User: The target is a PDZ domain-containing protein from Percomorphaceae.

Target sequence: ESKVHQLISFYSGMYIAQLQGGAPWGFTLQGGLEHGEPLIISKVEEGGKADALECPLQAGDEIRIINGINLTGYRQEAIALVKGSYKTLQITVRR

Starting antibody Fv, numbered sequentially along each chain: VH: QVQLVQSGAEVKKPGSSVKVSCKASGGTDNLEMISWVRQAPGQGLEWMGRIIIFFSFTNYAQKFQGRVTITADKSTSTAYMELSSLRSEDTAVYYCARPPDDDFVTYDNFEYWGQGTLVTVSS VL: DIQMTQSPSSVSASVGDRVTITCRASQGIYNGLAWYQQTPGKAPKLLIYAAKTLNSGVPSRFSGSGSGTDFTLTISSLQPEDFATYYCQQFGDLPLTFGPGTKVDIK

Model: All structures here are predicted, and changes in binding are a model's assessment of those interfaces rather than measurements.

User: What does VH Arg50→Thr/Asp108→His do? Arg50 in CDR-H2 hydrogen-bonds to the backbone of target Lys83, and Asp108 in CDR-H3 forms a salt bridge with that lysine.

Model: Predicted binding is reduced. His108 meets target Ala23, Lys83 and Tyr86 and bonds to the Lys83 backbone, but Thr50 makes no lasting contact and VH Tyr107 loses its Lys83 bond. A weaker hold on this helix residue may be the cost.

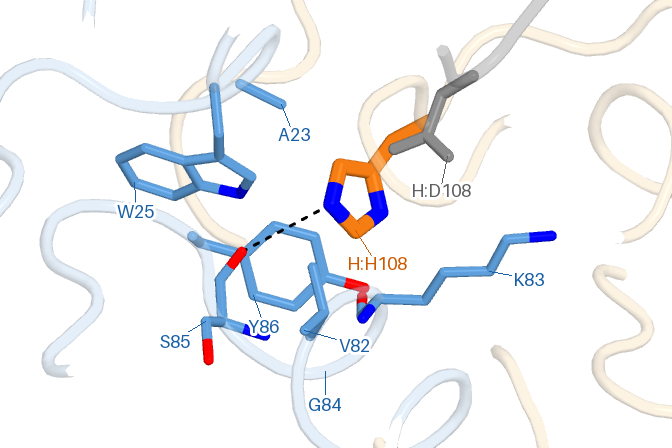
VH Asp108→His is shown with the old side chain in gray, the new in orange, and target residues including Ala23, Lys83 and Tyr86 in blue. The close-ups each come from a single predicted structure, whose polar contacts are dashed; the description keeps to bonds found in a majority of the models.

User: And VH Arg50→Lys/Phe55→Leu? Phe55, also in CDR-H2, lies against Glu77, Ala80 and Leu81 on the target helix.

Model: This is a large predicted loss. The model cannot place the antibody reliably, so there are no contacts to explain it.

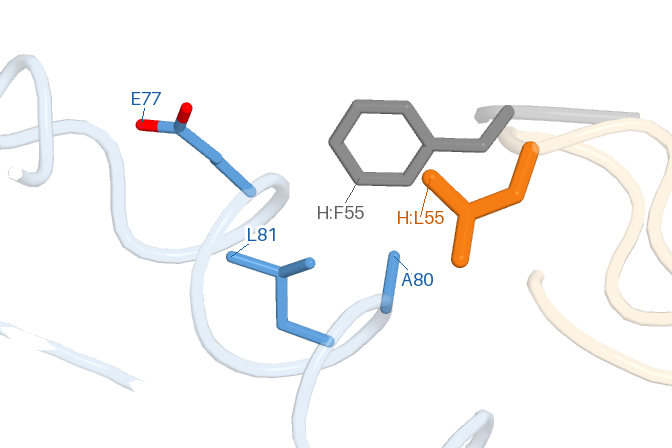
VH Phe55→Leu is shown with target Glu77, Ala80 and Leu81.

User: How about VH Leu31→Tyr/Asp108→Asn/VL Leu94→Asp? Leu31 in CDR-H1 has no stable contact, Asp108 pairs with target Lys83, and Leu94 in CDR-L3 touches target Tyr86.

Model: Computed binding goes up sharply, making this the parent sequence. The antibody shifts: Tyr31 covers target Gln76, Glu77 and Ala80, Asn108 bonds to the Lys83 backbone, and VH Arg50 switches to Gly84. Asp94 sits against target Tyr86 and Lys87, bonding to the Gly21 and Lys87 backbones. Broader helix coverage and new loop bonds probably share the credit.

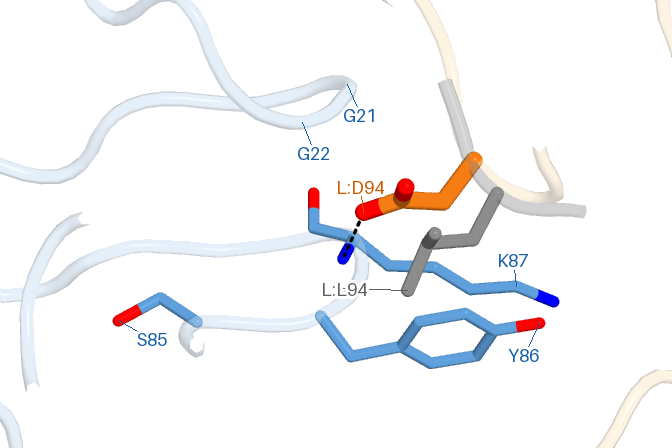
VL Leu94→Asp is shown near target Gly21, Tyr86 and Lys87, with the old binder overlaid on the new pose.

User: What about VH Met33→Ile/Phe104→Asp? Met33 in CDR-H1 contacts target Lys83, while Phe104 in CDR-H3 only grazes target Thr28, Leu29, Arg75 and Ile79.

Model: Predicted binding is improved, and both swaps join the parent sequence. Ile33 touches target Ala80 as well as Lys83, and Asp104 makes a backbone-to-backbone hydrogen bond with strand residue Leu29. VH Pro99 also meets Lys83, and VH Asp102 forms a salt bridge with it, suggesting a better-seated loop.

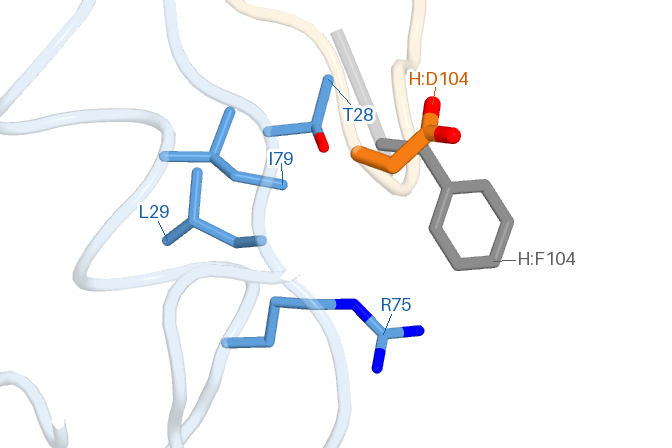
VH Phe104→Asp is shown with target Thr28, Leu29, Arg75 and Ile79.

User: How does VL Gly28→Ala/Asp94→Arg fare? Gly28 in CDR-L1 has no regular partner, and Asp94 bonds to target Gly21 and Lys87.

Model: It is expected to be a much weaker binder. Ala28 adds no contact. Arg94 stays against target Tyr86 and Lys87 and bonds to the Ser85 backbone, but loses Gly21. A long, positive side chain may fit poorly beside Lys87.

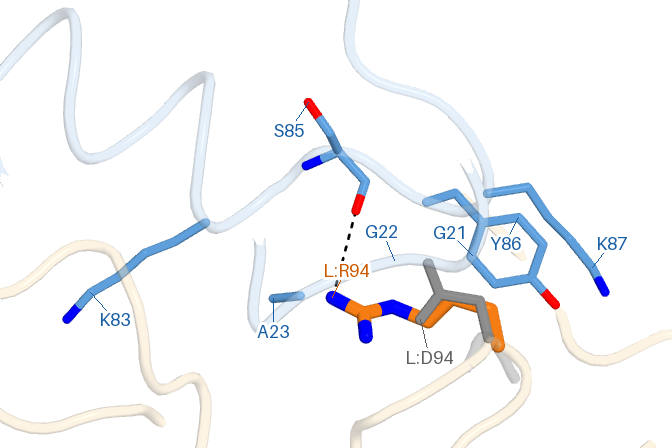
VL Asp94→Arg is shown with target Gly21, Ser85, Tyr86 and Lys87.

User: And VH Asp102→Trp/Asp104→Trp/VL Asp94→Trp? These aspartates engage target Lys83, Leu29 and the Gly21 and Lys87 backbones, respectively.

Model: Computed binding goes down steeply. The tryptophans touch target Ile79, Thr28 and Tyr86, respectively, but the salt bridge and those backbone bonds disappear. A new bond from Trp94 to the Tyr86 backbone and added bulk apparently cannot replace them.

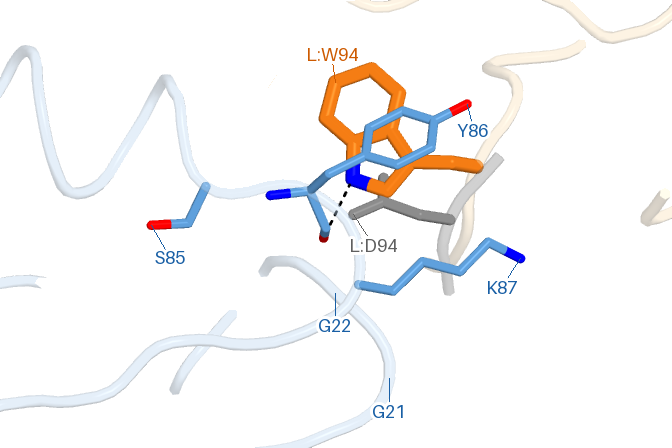
VL Asp94→Trp is shown with target Gly21, Tyr86 and Lys87.

User: What happens with VH Asp29→Ser/VL Pro95→Ile? Asp29 in CDR-H1 rests on target Gln76, and Pro95 in CDR-L3 on target Tyr86.

Model: The design is predicted to bind far worse. Both new residues merely brush those partners, VH Trp47 loses target Tyr86, and VL Phe91 loses target Pro24. Proline's rigidity may help shape CDR-L3, though either swap could be responsible.

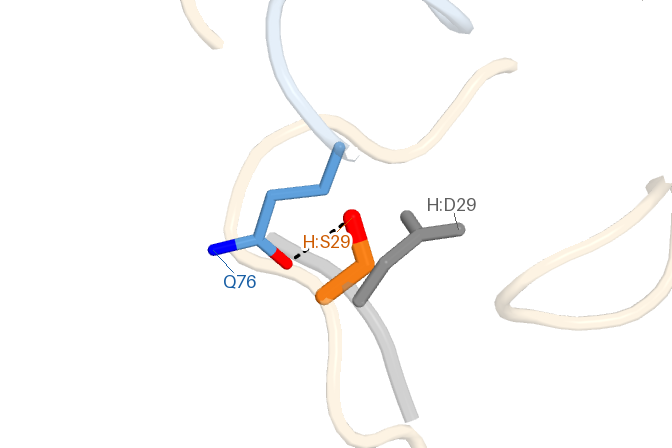
VH Asp29→Ser is shown with target Gln76.

User: What of VH Tyr31→Gln/Asp104→His? Tyr31 covers target Gln76, Glu77 and Ala80, and Asp104 bonds to target Leu29.

Model: That gives a predicted loss. His104 still bonds to the Leu29 backbone and touches target Gln30, but Gln31 leaves the helix and the VH Asp102 salt bridge breaks. Those two losses plausibly outweigh the new contact.

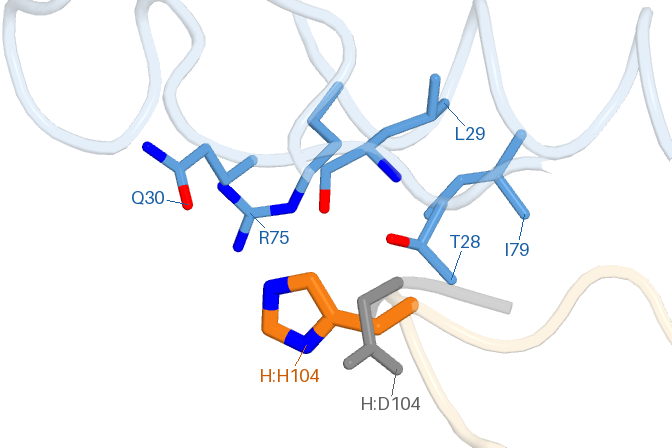
VH Asp104→His is shown with target Thr28, Leu29 and Gln30.

User: And VH Tyr31→Ile/VL Gly92→Ala/Asp94→Asn? Tyr31 lies on the target helix, Gly92 in CDR-L3 bonds through its backbone to target Lys49, and Asp94 holds target Gly21 and Lys87.

Model: Predicted binding is greatly reduced. Ile31 has no lasting contact, Ala92 loses the Lys49 bond, and Asn94 keeps only Tyr86. Asparagine is about aspartate's size, hinting that charge matters at VL 94, but three simultaneous swaps leave that uncertain.

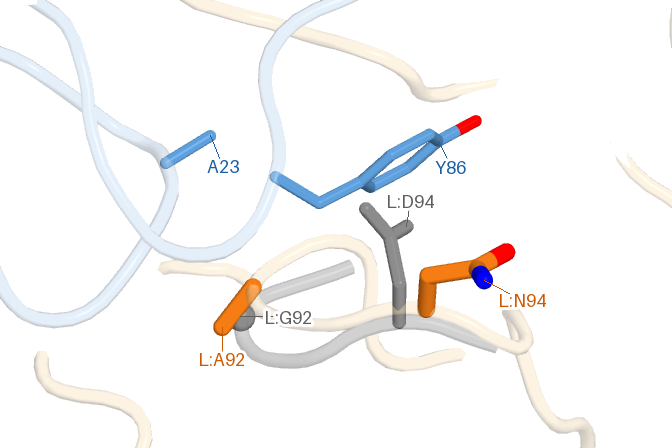
VL Gly92→Ala/Asp94→Asn is shown near target Ala23 and Tyr86, with the old binder overlaid on the new pose.

User: How about VH Pro100→Gly/VL Gly92→His? Their backbones bond to target Lys83 and Lys49, respectively.

Model: Computed binding goes down. His92 keeps its bond and leans on Lys49, whereas Gly100 scarcely reaches Lys83 and VL Pro95 loses target Tyr86. Trading rigid proline for flexible glycine may loosen CDR-H3.

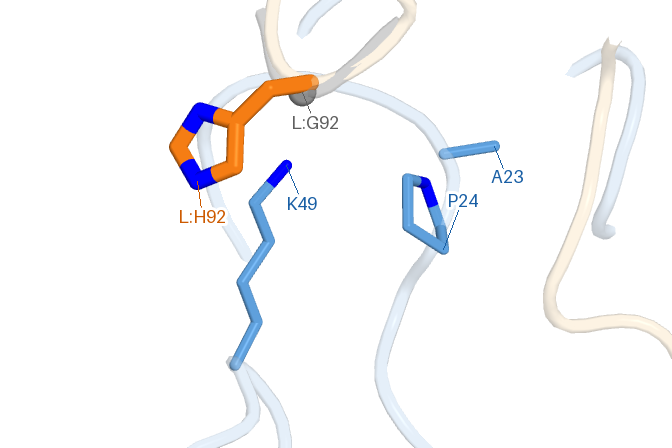
VL Gly92→His is shown with target Ala23, Pro24 and Lys49.

User: What does VH Asn59→Arg/Asp103→Pro do? Asn59 in CDR-H2 touches target Tyr86, and the Asp103 backbone in CDR-H3 bonds to target Arg75.

Model: The predicted loss is large. Arg59 still touches Tyr86, but Pro103 drops the Arg75 bond. VH Asp104 gains a salt bridge to Arg75 while VH Asp102 loses its own to Lys83. These exchanges do not readily explain so large a fall.

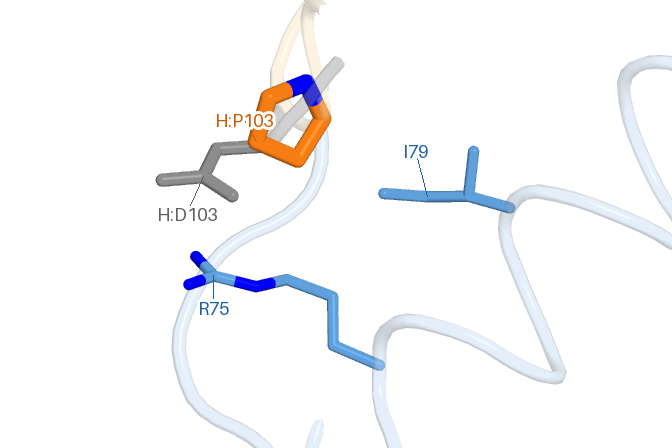
VH Asp103→Pro is shown with target Arg75 and Ile79.

User: And VH Asp103→Pro/Asp104→Tyr, where the old residues bond to target Arg75 and Leu29?

Model: Predicted binding is essentially unchanged, and the parent sequence stays. Pro103 keeps the Arg75 bond here, and Tyr104 trades the Leu29 bond for contact with target Thr28. The VH Asp102 salt bridge breaks again, so it seems dispensable. This casts suspicion on Arg59 in the previous design, unless Tyr104 is compensating for the proline.

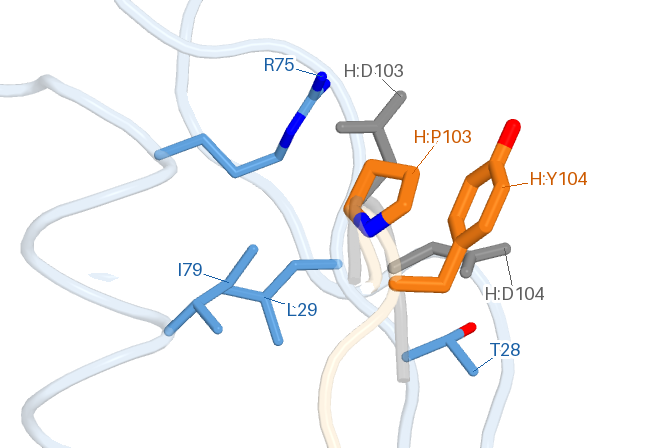
VH Asp103→Pro/Asp104→Tyr is shown with target Thr28, Leu29 and Arg75.

User: What about VH Tyr31→Phe/Thr106→Phe? Tyr31 covers target Gln76, Glu77 and Ala80, and Thr106 in CDR-H3 meets target Val82 and Lys83.

Model: It is expected to be a weaker binder. Phe106 additionally reaches hydrophobic target Phe27, Leu29 and Ile79, but VH Pro99 and Pro100 lose Lys83, and Phe31 makes no stable contact. The large ring at VH 106 may displace its loop, or Tyr31's hydroxyl may matter.

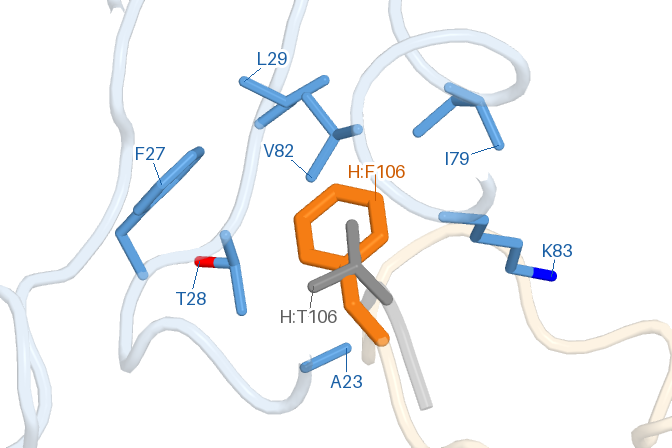
VH Thr106→Phe is shown with target Phe27, Leu29, Ile79, Val82 and Lys83.

User: How does VH Val105→Lys/VL Tyr30→Arg fare? Val105 in CDR-H3 skims target Thr28 and Lys83, and Tyr30 in CDR-L1 has no consistent contact.

Model: This is a predicted gain and becomes the parent sequence. Arg30 forms a salt bridge with target Glu1 and bonds to the Gly47 backbone, despite positive Lys49 nearby. Lys105 hardly touches the target, but VH Asp102 now pairs with target Arg75, and VH Asp103 with Lys83. These added charge pairs may explain the gain, though neither swap is isolated.

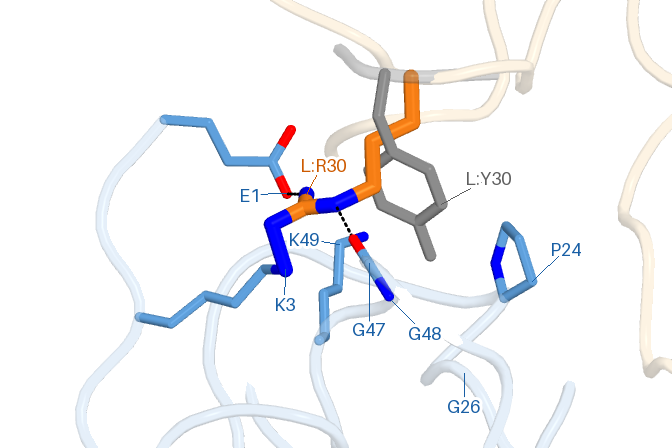
VL Tyr30→Arg is shown with target Glu1, Gly47, Gly48 and Lys49.

User: And VH Thr106→Arg/VL Arg30→Leu? Thr106 nestles against target Ile79, Val82 and Lys83, while Arg30 engages target Glu1, Gly47 and Gly48.

Model: The design is predicted to bind worse. Arg106 touches only target Thr28, Leu30 cannot make arginine's polar bonds, and VH Asp104 loses target Leu29. A long, charged residue probably suits the largely hydrophobic patch at VH 106 poorly.

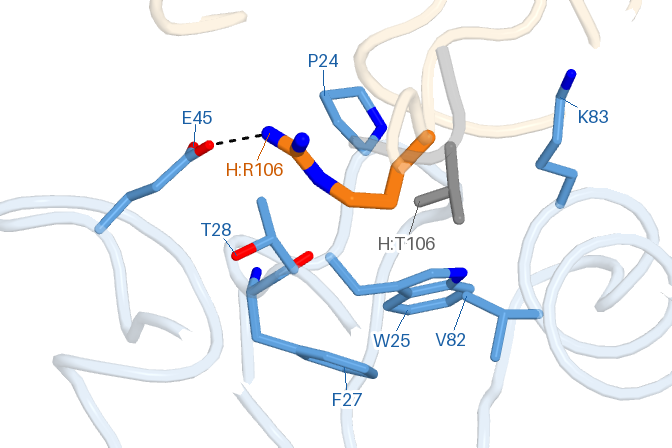
VH Thr106→Arg is shown with target Thr28, Val82 and Lys83.

User: What about VH Thr106→Gly/Tyr107→Lys? Thr106 sits on the target helix, and Tyr107 on target Pro24.

Model: Predicted binding is sharply reduced. Neither replacement holds a contact, the antibody shifts, and the salt bridges to target Arg75 and Lys83 vanish. Removing both packing side chains likely unseats CDR-H3.

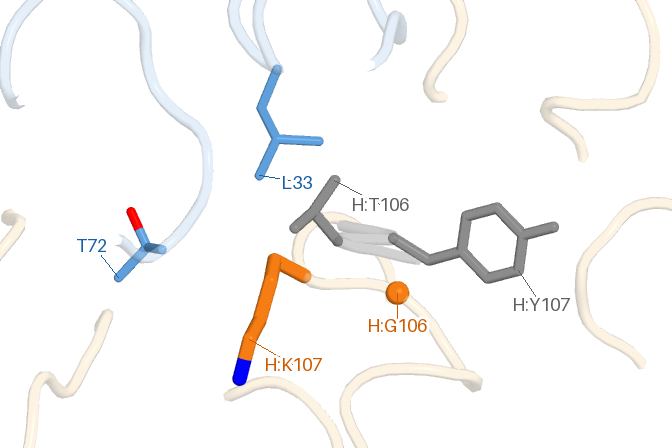
VH Thr106→Gly/Tyr107→Lys is shown with target Leu33 and Thr72, with the old binder overlaid on the new pose.

User: Which design is best overall, and what does this target want?

Model: The best carries VH Leu31→Tyr/Met33→Ile/Phe104→Asp/Val105→Lys/Asp108→Asn/VL Tyr30→Arg/Leu94→Asp. It is predicted to bind far better than the start, with a confidently modelled interface.

Its sequence is: VH: QVQLVQSGAEVKKPGSSVKVSCKASGGTDNYEIISWVRQAPGQGLEWMGRIIIFFSFTNYAQKFQGRVTITADKSTSTAYMELSSLRSEDTAVYYCARPPDDDDKTYNNFEYWGQGTLVTVSS VL: DIQMTQSPSSVSASVGDRVTITCRASQGIRNGLAWYQQTPGKAPKLLIYAAKTLNSGVPSRFSGSGSGTDFTLTISSLQPEDFATYYCQQFGDDPLTFGPGTKVDIK

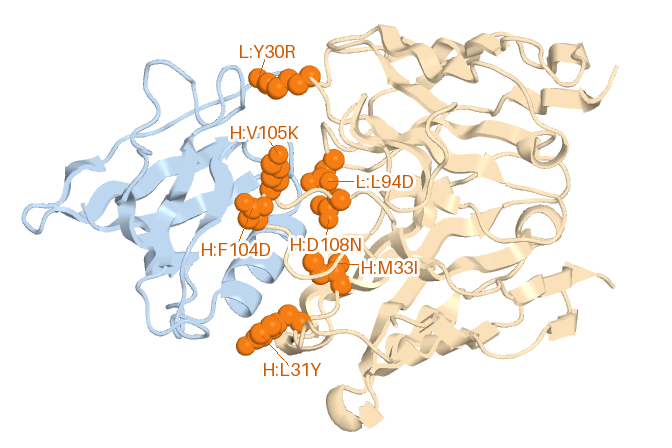
The whole complex shows the target in pale blue, the binder in pale orange, and side chains changed from the start as orange spheres.

Although swaps always come in groups, the predictions favor covering the target helix with aromatic and hydrophobic residues: VH Tyr31, Ile33, Phe55 and Phe57. They favor compact VH Thr106 against Ile79 and Val82, and VH Tyr107 against Pro24. Around target Lys83 and Gly84, they favor hydrogen bonds from VH Arg50, Pro100 and Asn108. VH Asp102 and Asp103 complement target Arg75 and Lys83, though positions 102 to 104 tolerate some change.

For the target loops, they favor acidic VL Asp94 near Gly21 and Lys87, VL Pro95 against Tyr86, and basic VL Arg30 near Glu1. They disfavor designs that replace VH Tyr31 or VL Asp94, strip the packing at VH 106 and 107, or exchange several polar bonds for aromatic bulk.